An aspartate on one of the target's strands marks this site: it pairs with a binder lysine that also lies against a target phenylalanine. The target is a bacterial SMP-30/Gluconolactonase/LRE-like region domain-containing protein, and the binder is a helical minibinder of 70 residues.

Target sequence: METLLTGLGKVFNEIVVDGRGNAYVNGADLVLVTPDGRATLVAEELAWGNGMAVTDDGTTLIVAESHARRLTAFDLAEDGSLSGRRVWADCGDGVPDGICLDAEGAVWYADVPNRRCVRVREHGEVLQTVEADRGCFACMLGGEDGRTLYVLSAVWPGMEEAMKDPGRTGRVQAVRVSVPRAGRP

Starting binder: MEDAEEELYAVLDSLSEIFGGVTADEILVKPYWMVFKQVVARLIAEGRLNPDELTIKIMKELLEQSKRNS

A model of the two together, with the target as the first chain:
């Protein structure tokens, strides 16, 4: 594990663990880490890979590519390899960061510059929007019945300023929604 | 929307303990928090304080890389 992550020199943004216990870690590329710690490159050249989710049936991995304003899907094989890379949704002006799936197969994505979370259907139809007072970095369905959307947000002054003095602006808010969580995470 | 600050800090305190060398407030504001944002969200959403073992191993490796590269 250490050697692959170090040797690749990759910027890493997100981790998701599938139903077989395989972890997917992304940034510019996408790395599979198995439970024994072995790491394998499984996809390349993501446009700033961010949030990831795996469908309940374990056959599809969805990845946010923030800089390309899209959600991308891969077919997920039993051995953990990826194929069938395709656009799942064009987000238009949306900039997807953290994501999660719901029981109708829609994706919620957090959107930093537009200060919102967006629920989107495959191929891009916007189904719902939740506005926030600051940039949304992550979102996740949960709670007792899976129908609470947790939204992580912060004032985002840009990367340069955040690295100097980001301030204490982090916030978590909860909102009730009608379609419960599905998939992983 | 309703605030879930208590849940957030319960998770952040737990992560600060697991990883050491970082306070709960630093996890929120340091550039490295961007690496962990969905892990934090998942823990809050599931009502859990600890990631699974593989996630912890990966997060520790990423933090070590960040320290060596800074």
């Amino acid at each position: 594990m250490e050697t692959l992550l170090t040797g690749l020199g990759k910027v890493f943004n997100e981790i998701v663990v599938d139903g077989r216990g395989n972890a997917y870690v992304n940034g510019a590329d996408l790395v599979l880490v198995t439970p024994d710690g072995r790491a394998t490159l499984v996809a390349e050249e993501l446009a700033w890979g961010n949030g990831m989710a795996v469908t309940d049936d374990g056959t599809t991995l969805i990845v946010a590519e923030s800089h390309a304003r899209r959600l991308t899907a891969f077919d997920l094989a039993e051995d953990g390899s990826l194929s069938g890379r395709r656009v799942w949704a064009d987000c238009g002006d949306g900039v997807p960061d953290g994501i999660c799936l719901d029981a109708e197969g829609a994706v919620w994505y957090a959107d930093v510059p537009n200060r919102r979370c967006v629920r989107v259907r495959e191929h891009g139809e916007v189904l719902q929007t939740v506005e926030a007072d600051r940039g949304c970095f992550a979102c996740m369905l949960g709670g007792e019945d899976g129908r609470t959307l947790y939204v992580l947000s912060a004032v985002w002054p840009g990367m340069e300023e955040a690295m100097k003095d980001p301030g204490r602006t982090g916030r978590v808010q909860a909102v009730r929604v009608s379609v419960p969580r599905a998939g992983r995470p | 929307m309703e605030d879930a600050e208590e849940e957030l800090y319960a998770v952040l305190d737990s992560l600060s303990e697991i990883f050491g060398g970082v306070t709960a407030d630093e996890i929120l504001v340091k550039p490295y928090w961007m690496v962990f944002k969905q892990v934090v969200a998942r823990l809050i959403a599931e009502g859990r304080l600890n990631p699974d073992e593989l996630t912890i191993k990966i997060m520790k490796e990423l933090l070590e890389q960040s320290k060596r590269n800074s």

All structures and changes in binding described here come from computation, not from measurement.

## Variant 1: K30->M

Binder K30, in the loop before helix 3, only grazes target P166. Swapping it for methionine is predicted to stabilize the complex, and this becomes the best design so far. M30 rests against target W156, whose aromatic ring probably suits a flexible, uncharged side chain.

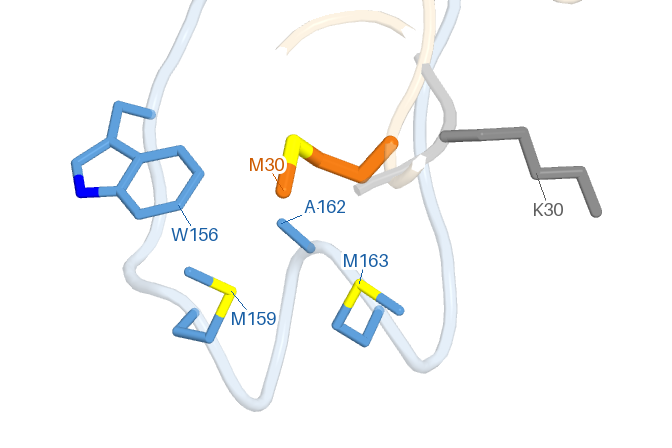
K30->M, with the old side chain in gray, the new one in orange, and target W156, M159, A162 and M163 in blue. Each close-up shows one of several predicted models, with close polar atoms joined by dashes; the description keeps to bonds found in a majority of the models.

## Variant 2: W33->V

On helix 3, binder W33 lies against target F137, L152 and A154. Valine here is predicted to destabilize the complex, so tryptophan stays. V33 has no lasting contact with the target and is probably too short to reach this nonpolar patch. New hydrogen bonds from binder Q38 do not appear to compensate.

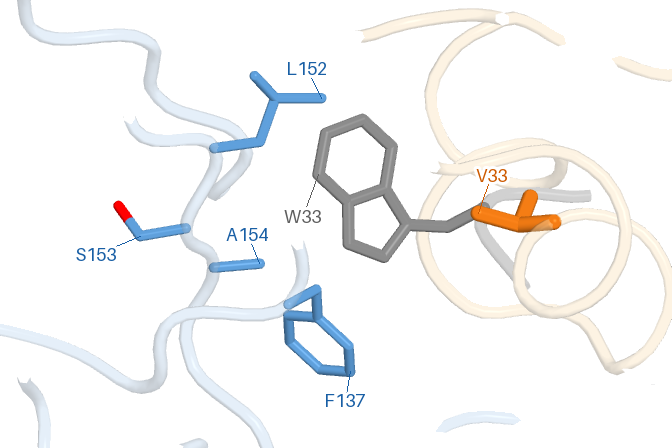
W33->V beside target F137, L152, S153 and A154.

## Variant 3: E61->N

Binder E61, on helix 4, touches target L5. With asparagine, predicted stability is essentially unchanged, and the swap is not kept. N61 only brushes target E2 and L5, while binder Q65 gains a hydrogen bond to the backbone of target T6. The glutamate seems to contribute little.

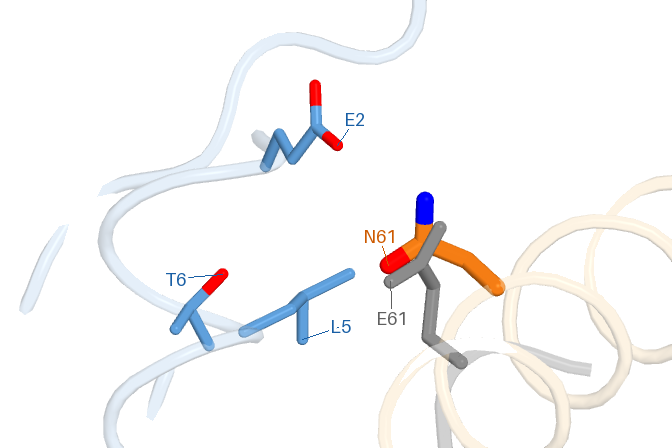
E61->N near target E2, L5 and T6.

## Variant 4: M34->H

Binder M34 extends from helix 3 to target M159. Histidine is predicted neither to stabilize nor to destabilize the complex appreciably, and methionine remains. H34 sits against target N13 and hydrogen-bonds to it, so a polar contact may be replacing a nonpolar one of similar worth.

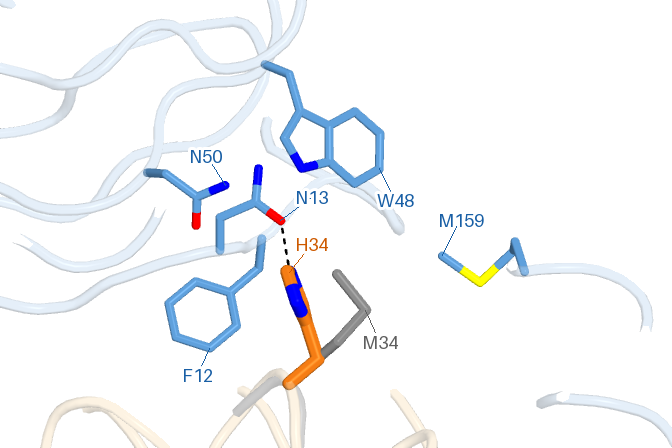
M34->H among target F12, N13, W48, N50 and M159.

## Variant 5: V40->I

Further along helix 3, binder V40 meets target L152. Isoleucine is predicted to stabilize the complex and joins M30 in the best design so far. I40 has the same partner, while binder W33 gains contact with target R171 and a hydrogen bond to the backbone of target S153. The extra carbon may fill space and seat the helix more snugly.

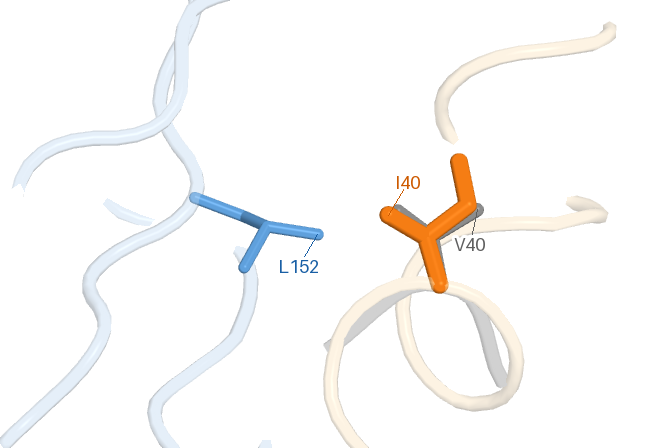
V40->I next to target L152.

## Variant 6: Q38->N + S66->F

Binder Q38, on helix 3, touches target E14, while binder S66, on helix 4, has no regular partner. Together the swaps are predicted to stabilize the complex, and both are carried forward.

N38 hydrogen-bonds to target E14, and F66 covers target V11 and F12. Binder P31 and M34 also settle against F12, as binder L62 moves from it to target N13. A better-placed amide, burial of an aromatic ring, or both could explain the gain; neither swap is tested alone.

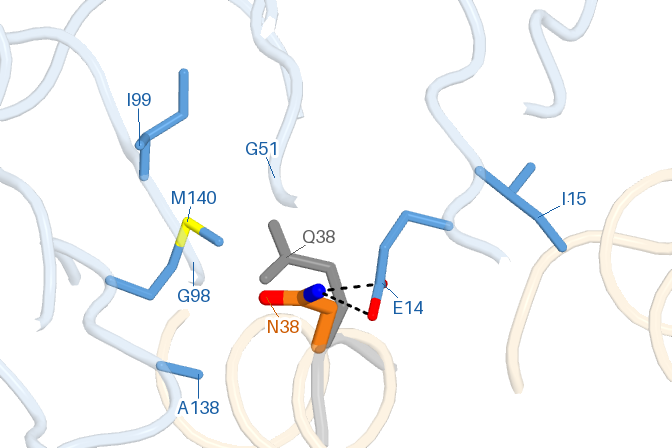
Q38->N with target E14, I15, G51, G98, A138 and M140.

## Variant 7: D3->A + L8->Y

In the binder's opening loop, D3 forms a salt bridge with target R171, and binder L8, on helix 1, contacts target V172. This pair is predicted to destabilize the complex strongly and is dropped.

A3 only skims target V172 and Q173, while Y8 spreads over target G170, R171 and V172. Binder L28 loses its contact with G170. The missing charge pair, crowding by the tyrosine, or both may be responsible.

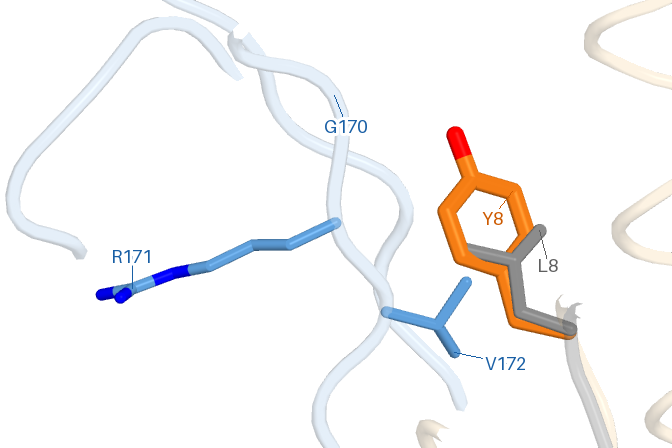
L8->Y alongside target G170, R171 and V172.

## Variant 8: A45->Y + R68->L

Binder A45, on helix 3, nestles against target M140 and Y150 and shares a backbone hydrogen bond with target G143. Near the binder's end, R68 scarcely reaches target E2. A large destabilization is predicted, and neither swap is kept.

Y45 touches target M140 and G142 and hydrogen-bonds to target R181, but the Y150 contact and backbone bond are gone. L68 finds no steady partner, and binder P31, M34 and V35 leave target F12. The ring may lever helix 3 out of place, though the two swaps' effects cannot be separated.

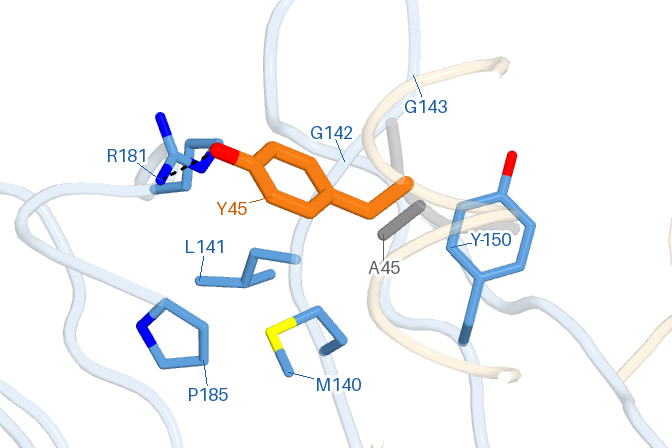
A45->Y among target M140, G142, G143, Y150 and R181.

## Variant 9: M30->F

In the best design so far, binder M30 contacts target F137, W156 and A162. Phenylalanine leaves the predicted stability about where it is, so methionine stays. F30 keeps those partners and adds target A154, while binder A41 loses target M140. The pocket appears to accept either large nonpolar side chain.

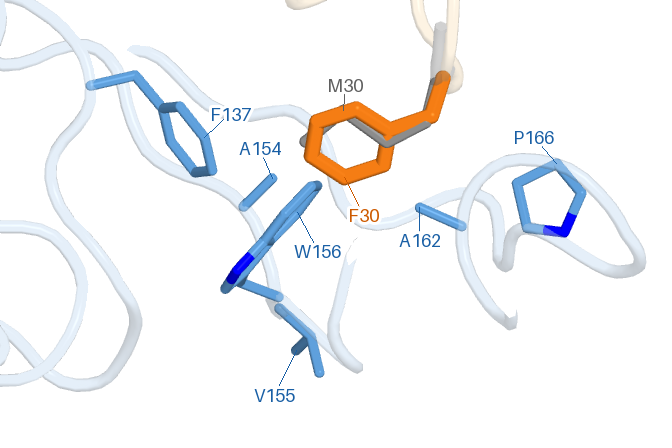
M30->F with target F137, A154, W156 and A162.

## Variant 10: M1->R

The binder's first residue, M1, lies among target V130, A132, V151, Q173, A174 and V175. Arginine is predicted to destabilize the complex and is not adopted. R1 hydrogen-bonds to the backbone of target E131 but retains only Q173 and V175 of the old partners. A charged group is probably a poor match for this largely nonpolar pocket. Farther away, binder K37 loses its salt bridge with target E14.

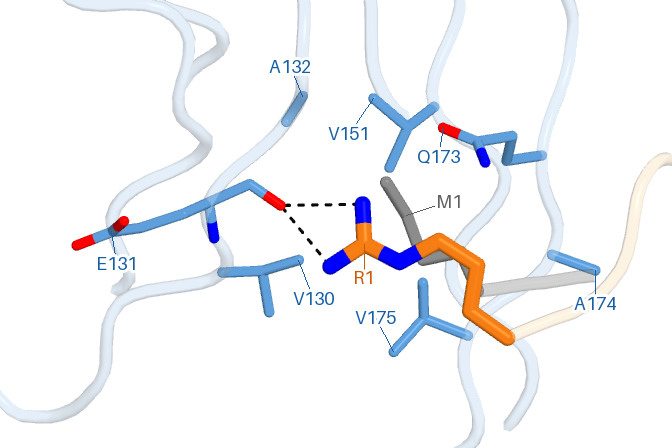
M1->R amid target V130, E131, A132, V151, Q173 and V175.

## Variant 11: M34->W

Binder M34 now touches target F12, F137, W156 and M159. The prediction is that tryptophan destabilizes the complex, so M34 is retained. W34 leaves that cluster for target W48 and a hydrogen bond to target N13, and binder P31 and V35 lose target F12. Histidine makes a bond to N13 without a penalty, so tryptophan's bulk may be the cost, though histidine is compared with an earlier design in which M34 has less to lose.

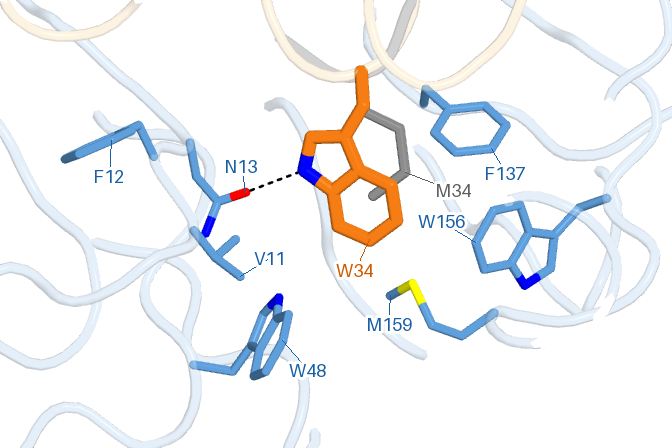
M34->W surrounded by target F12, N13, W48, F137, W156 and M159.

## Variant 12: M30->V

Valine replaces the binder's loop methionine, which reaches target F137, W156 and A162. The swap is predicted to destabilize the complex severely and is discarded. No reliable bound arrangement emerges, so its contacts cannot be described. Since methionine and phenylalanine both serve here, a short, branched side chain plausibly lacks the reach.

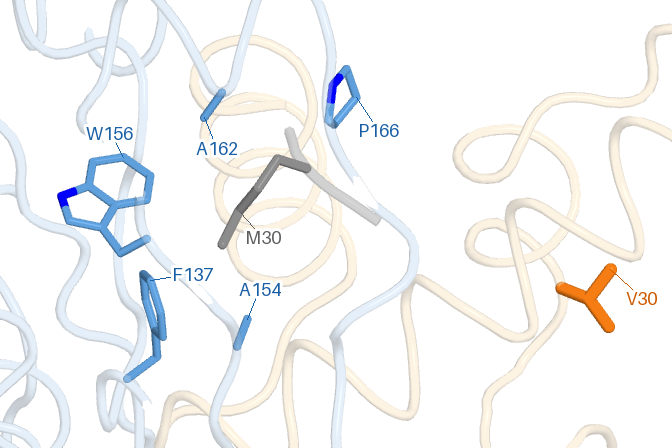
M30->V laid onto the earlier design's pose, near target F137, A154, W156 and A162.

## Variant 13: W33->F

Binder W33 now lies along target L152, S153, G170 and R171 and hydrogen-bonds to the S153 backbone. Phenylalanine is predicted to destabilize the complex, and tryptophan stays. F33 touches target F137, L152, S153, A154 and G170, but its ring has no hydrogen-bond donor. Valine also loses ground, in a design without that bond, so the indole's size and its NH probably both matter.

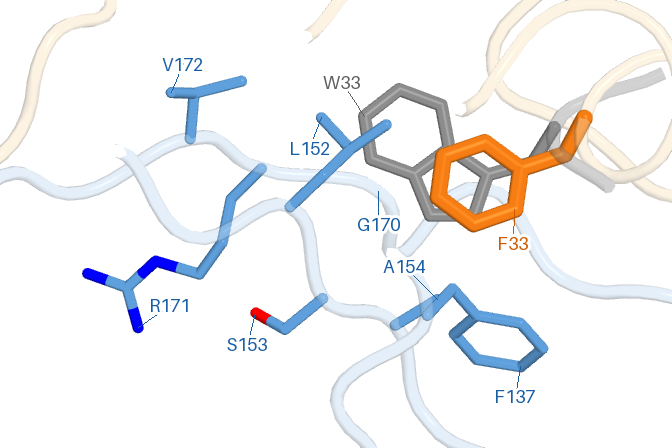
W33->F beside target F137, L152, S153, A154, G170 and R171.

## Variant 14: E61->I

Binder E61 rests on target E2 and L5, close to the like charge of E2. Isoleucine makes no clear difference to predicted stability and is not carried forward. I61 keeps both contacts without the charge, and binder I58 and L62 also reach target L5. Taken with the asparagine result, this suggests that neither repulsion nor packing counts for much here.

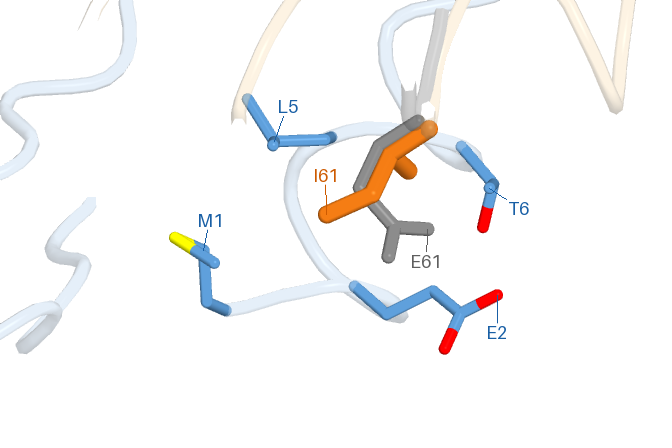
E61->I near target M1, E2, L5 and T6.

## Variant 15: I44->W

Binder I44, on helix 3, sits against target Y150 and V172. With tryptophan, the complex is predicted to be far less stable, so isoleucine remains. W44 has the same partners, and its own contacts do not explain the loss. Binder A41 comes off target M140, however, and binder P31 and M34 come off target F12, which may mean that the larger ring displaces the helix.

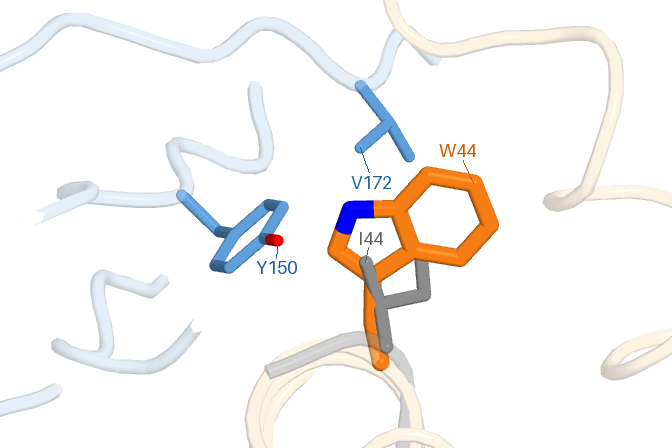
I44->W with target Y150 and V172.

## Variant 16: A4->S + L54->K

In the opening loop, binder A4 touches target Y150 and V172 and makes a backbone hydrogen bond with the latter. Binder L54, on helix 4, contacts target A23 and P35. The combination is predicted to destabilize the complex sharply and is set aside.

S4 keeps the backbone bond but loses Y150. K54 lies against target A23 and V33 and hydrogen-bonds to the target backbone at G21, V33 and T34. Both swaps put polar groups where nonpolar ones were, and either could pay more to shed water than it recovers in bonding.

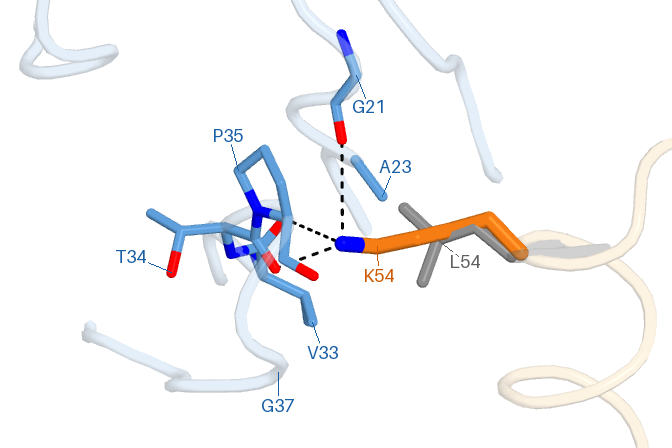
L54->K among target G21, A23, V33, T34 and P35.

## Variant 17: P31->F

At the start of helix 3, binder P31 fits against target F12 and M163. Phenylalanine is predicted to destabilize the complex greatly, and proline is kept. F31 makes no persistent target contact, and the distant binder M1 loses target V130, A132 and V151. Proline's compact, rigid ring may set the turn into the helix, so replacing it could shift the binder more widely.

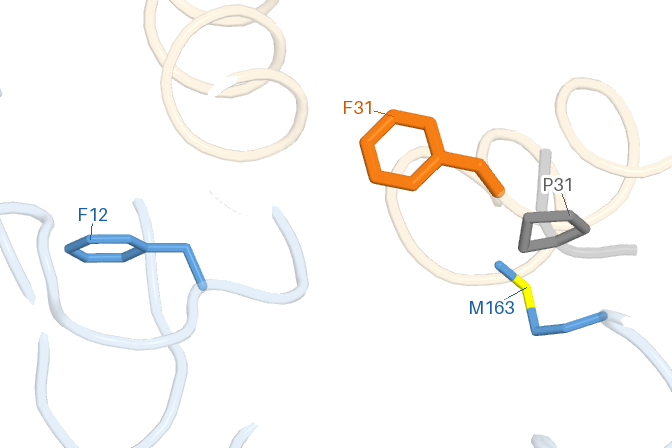
P31->F next to target F12 and M163.

## The final design and what the target favors

The best design overall is variant 6, which carries K30->M + Q38->N + V40->I + S66->F. It is predicted to form a far more stable complex than the starting binder, and its interface is modelled with confidence.

Final binder: MEDAEEELYAVLDSLSEIFGGVTADEILVMPYWMVFKNVIARLIAEGRLNPDELTIKIMKELLEQFKRNS

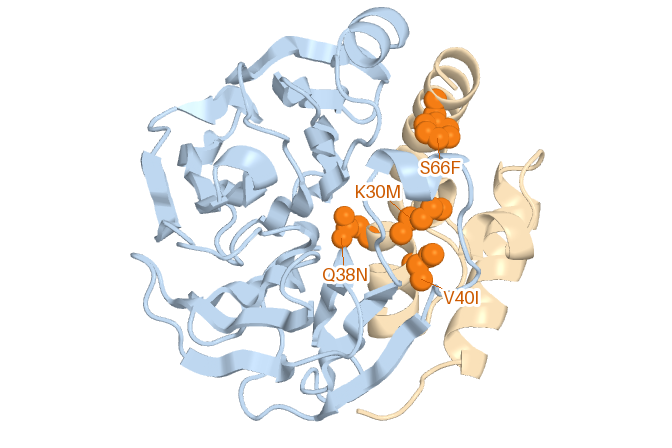
The whole final complex, with the target in pale blue, the binder in pale orange and the side chains that differ from the start as orange spheres.

The predictions favor a closely fitted nonpolar face on binder helix 3 and the loop before it. Position 30 needs a long or aromatic nonpolar side chain, methionine or phenylalanine, for target F137 and W156. Proline is preferred at 31, tryptophan at 33 against target L152 and S153, and methionine at 34 among the target's aromatic rings. Isoleucine suits 40 and 44, and alanine probably suits 45. In the model, binder K37 supplies the charge for target E14 and D97, with binder N38 also bonding to E14.

On either side, the predictions favor methionine at binder position 1 and a design that keeps D3, A4, L8 and L54, although these four are only changed in paired swaps. Binder F66 on target V11 and F12 is likewise supported only together with N38. Binder position 61 tolerates acidic, neutral polar and nonpolar side chains.

The predictions argue against a short side chain at 30, smaller ones at 33, arginine at 1, and bulky rings at 31, 34, 44 and probably 45. Many variants predicted to be weaker lose the contact between binder P31 and target F12, and several gain hydrogen bonds yet still fall behind, so a new polar contact is seldom expected to repay the loss of close nonpolar packing.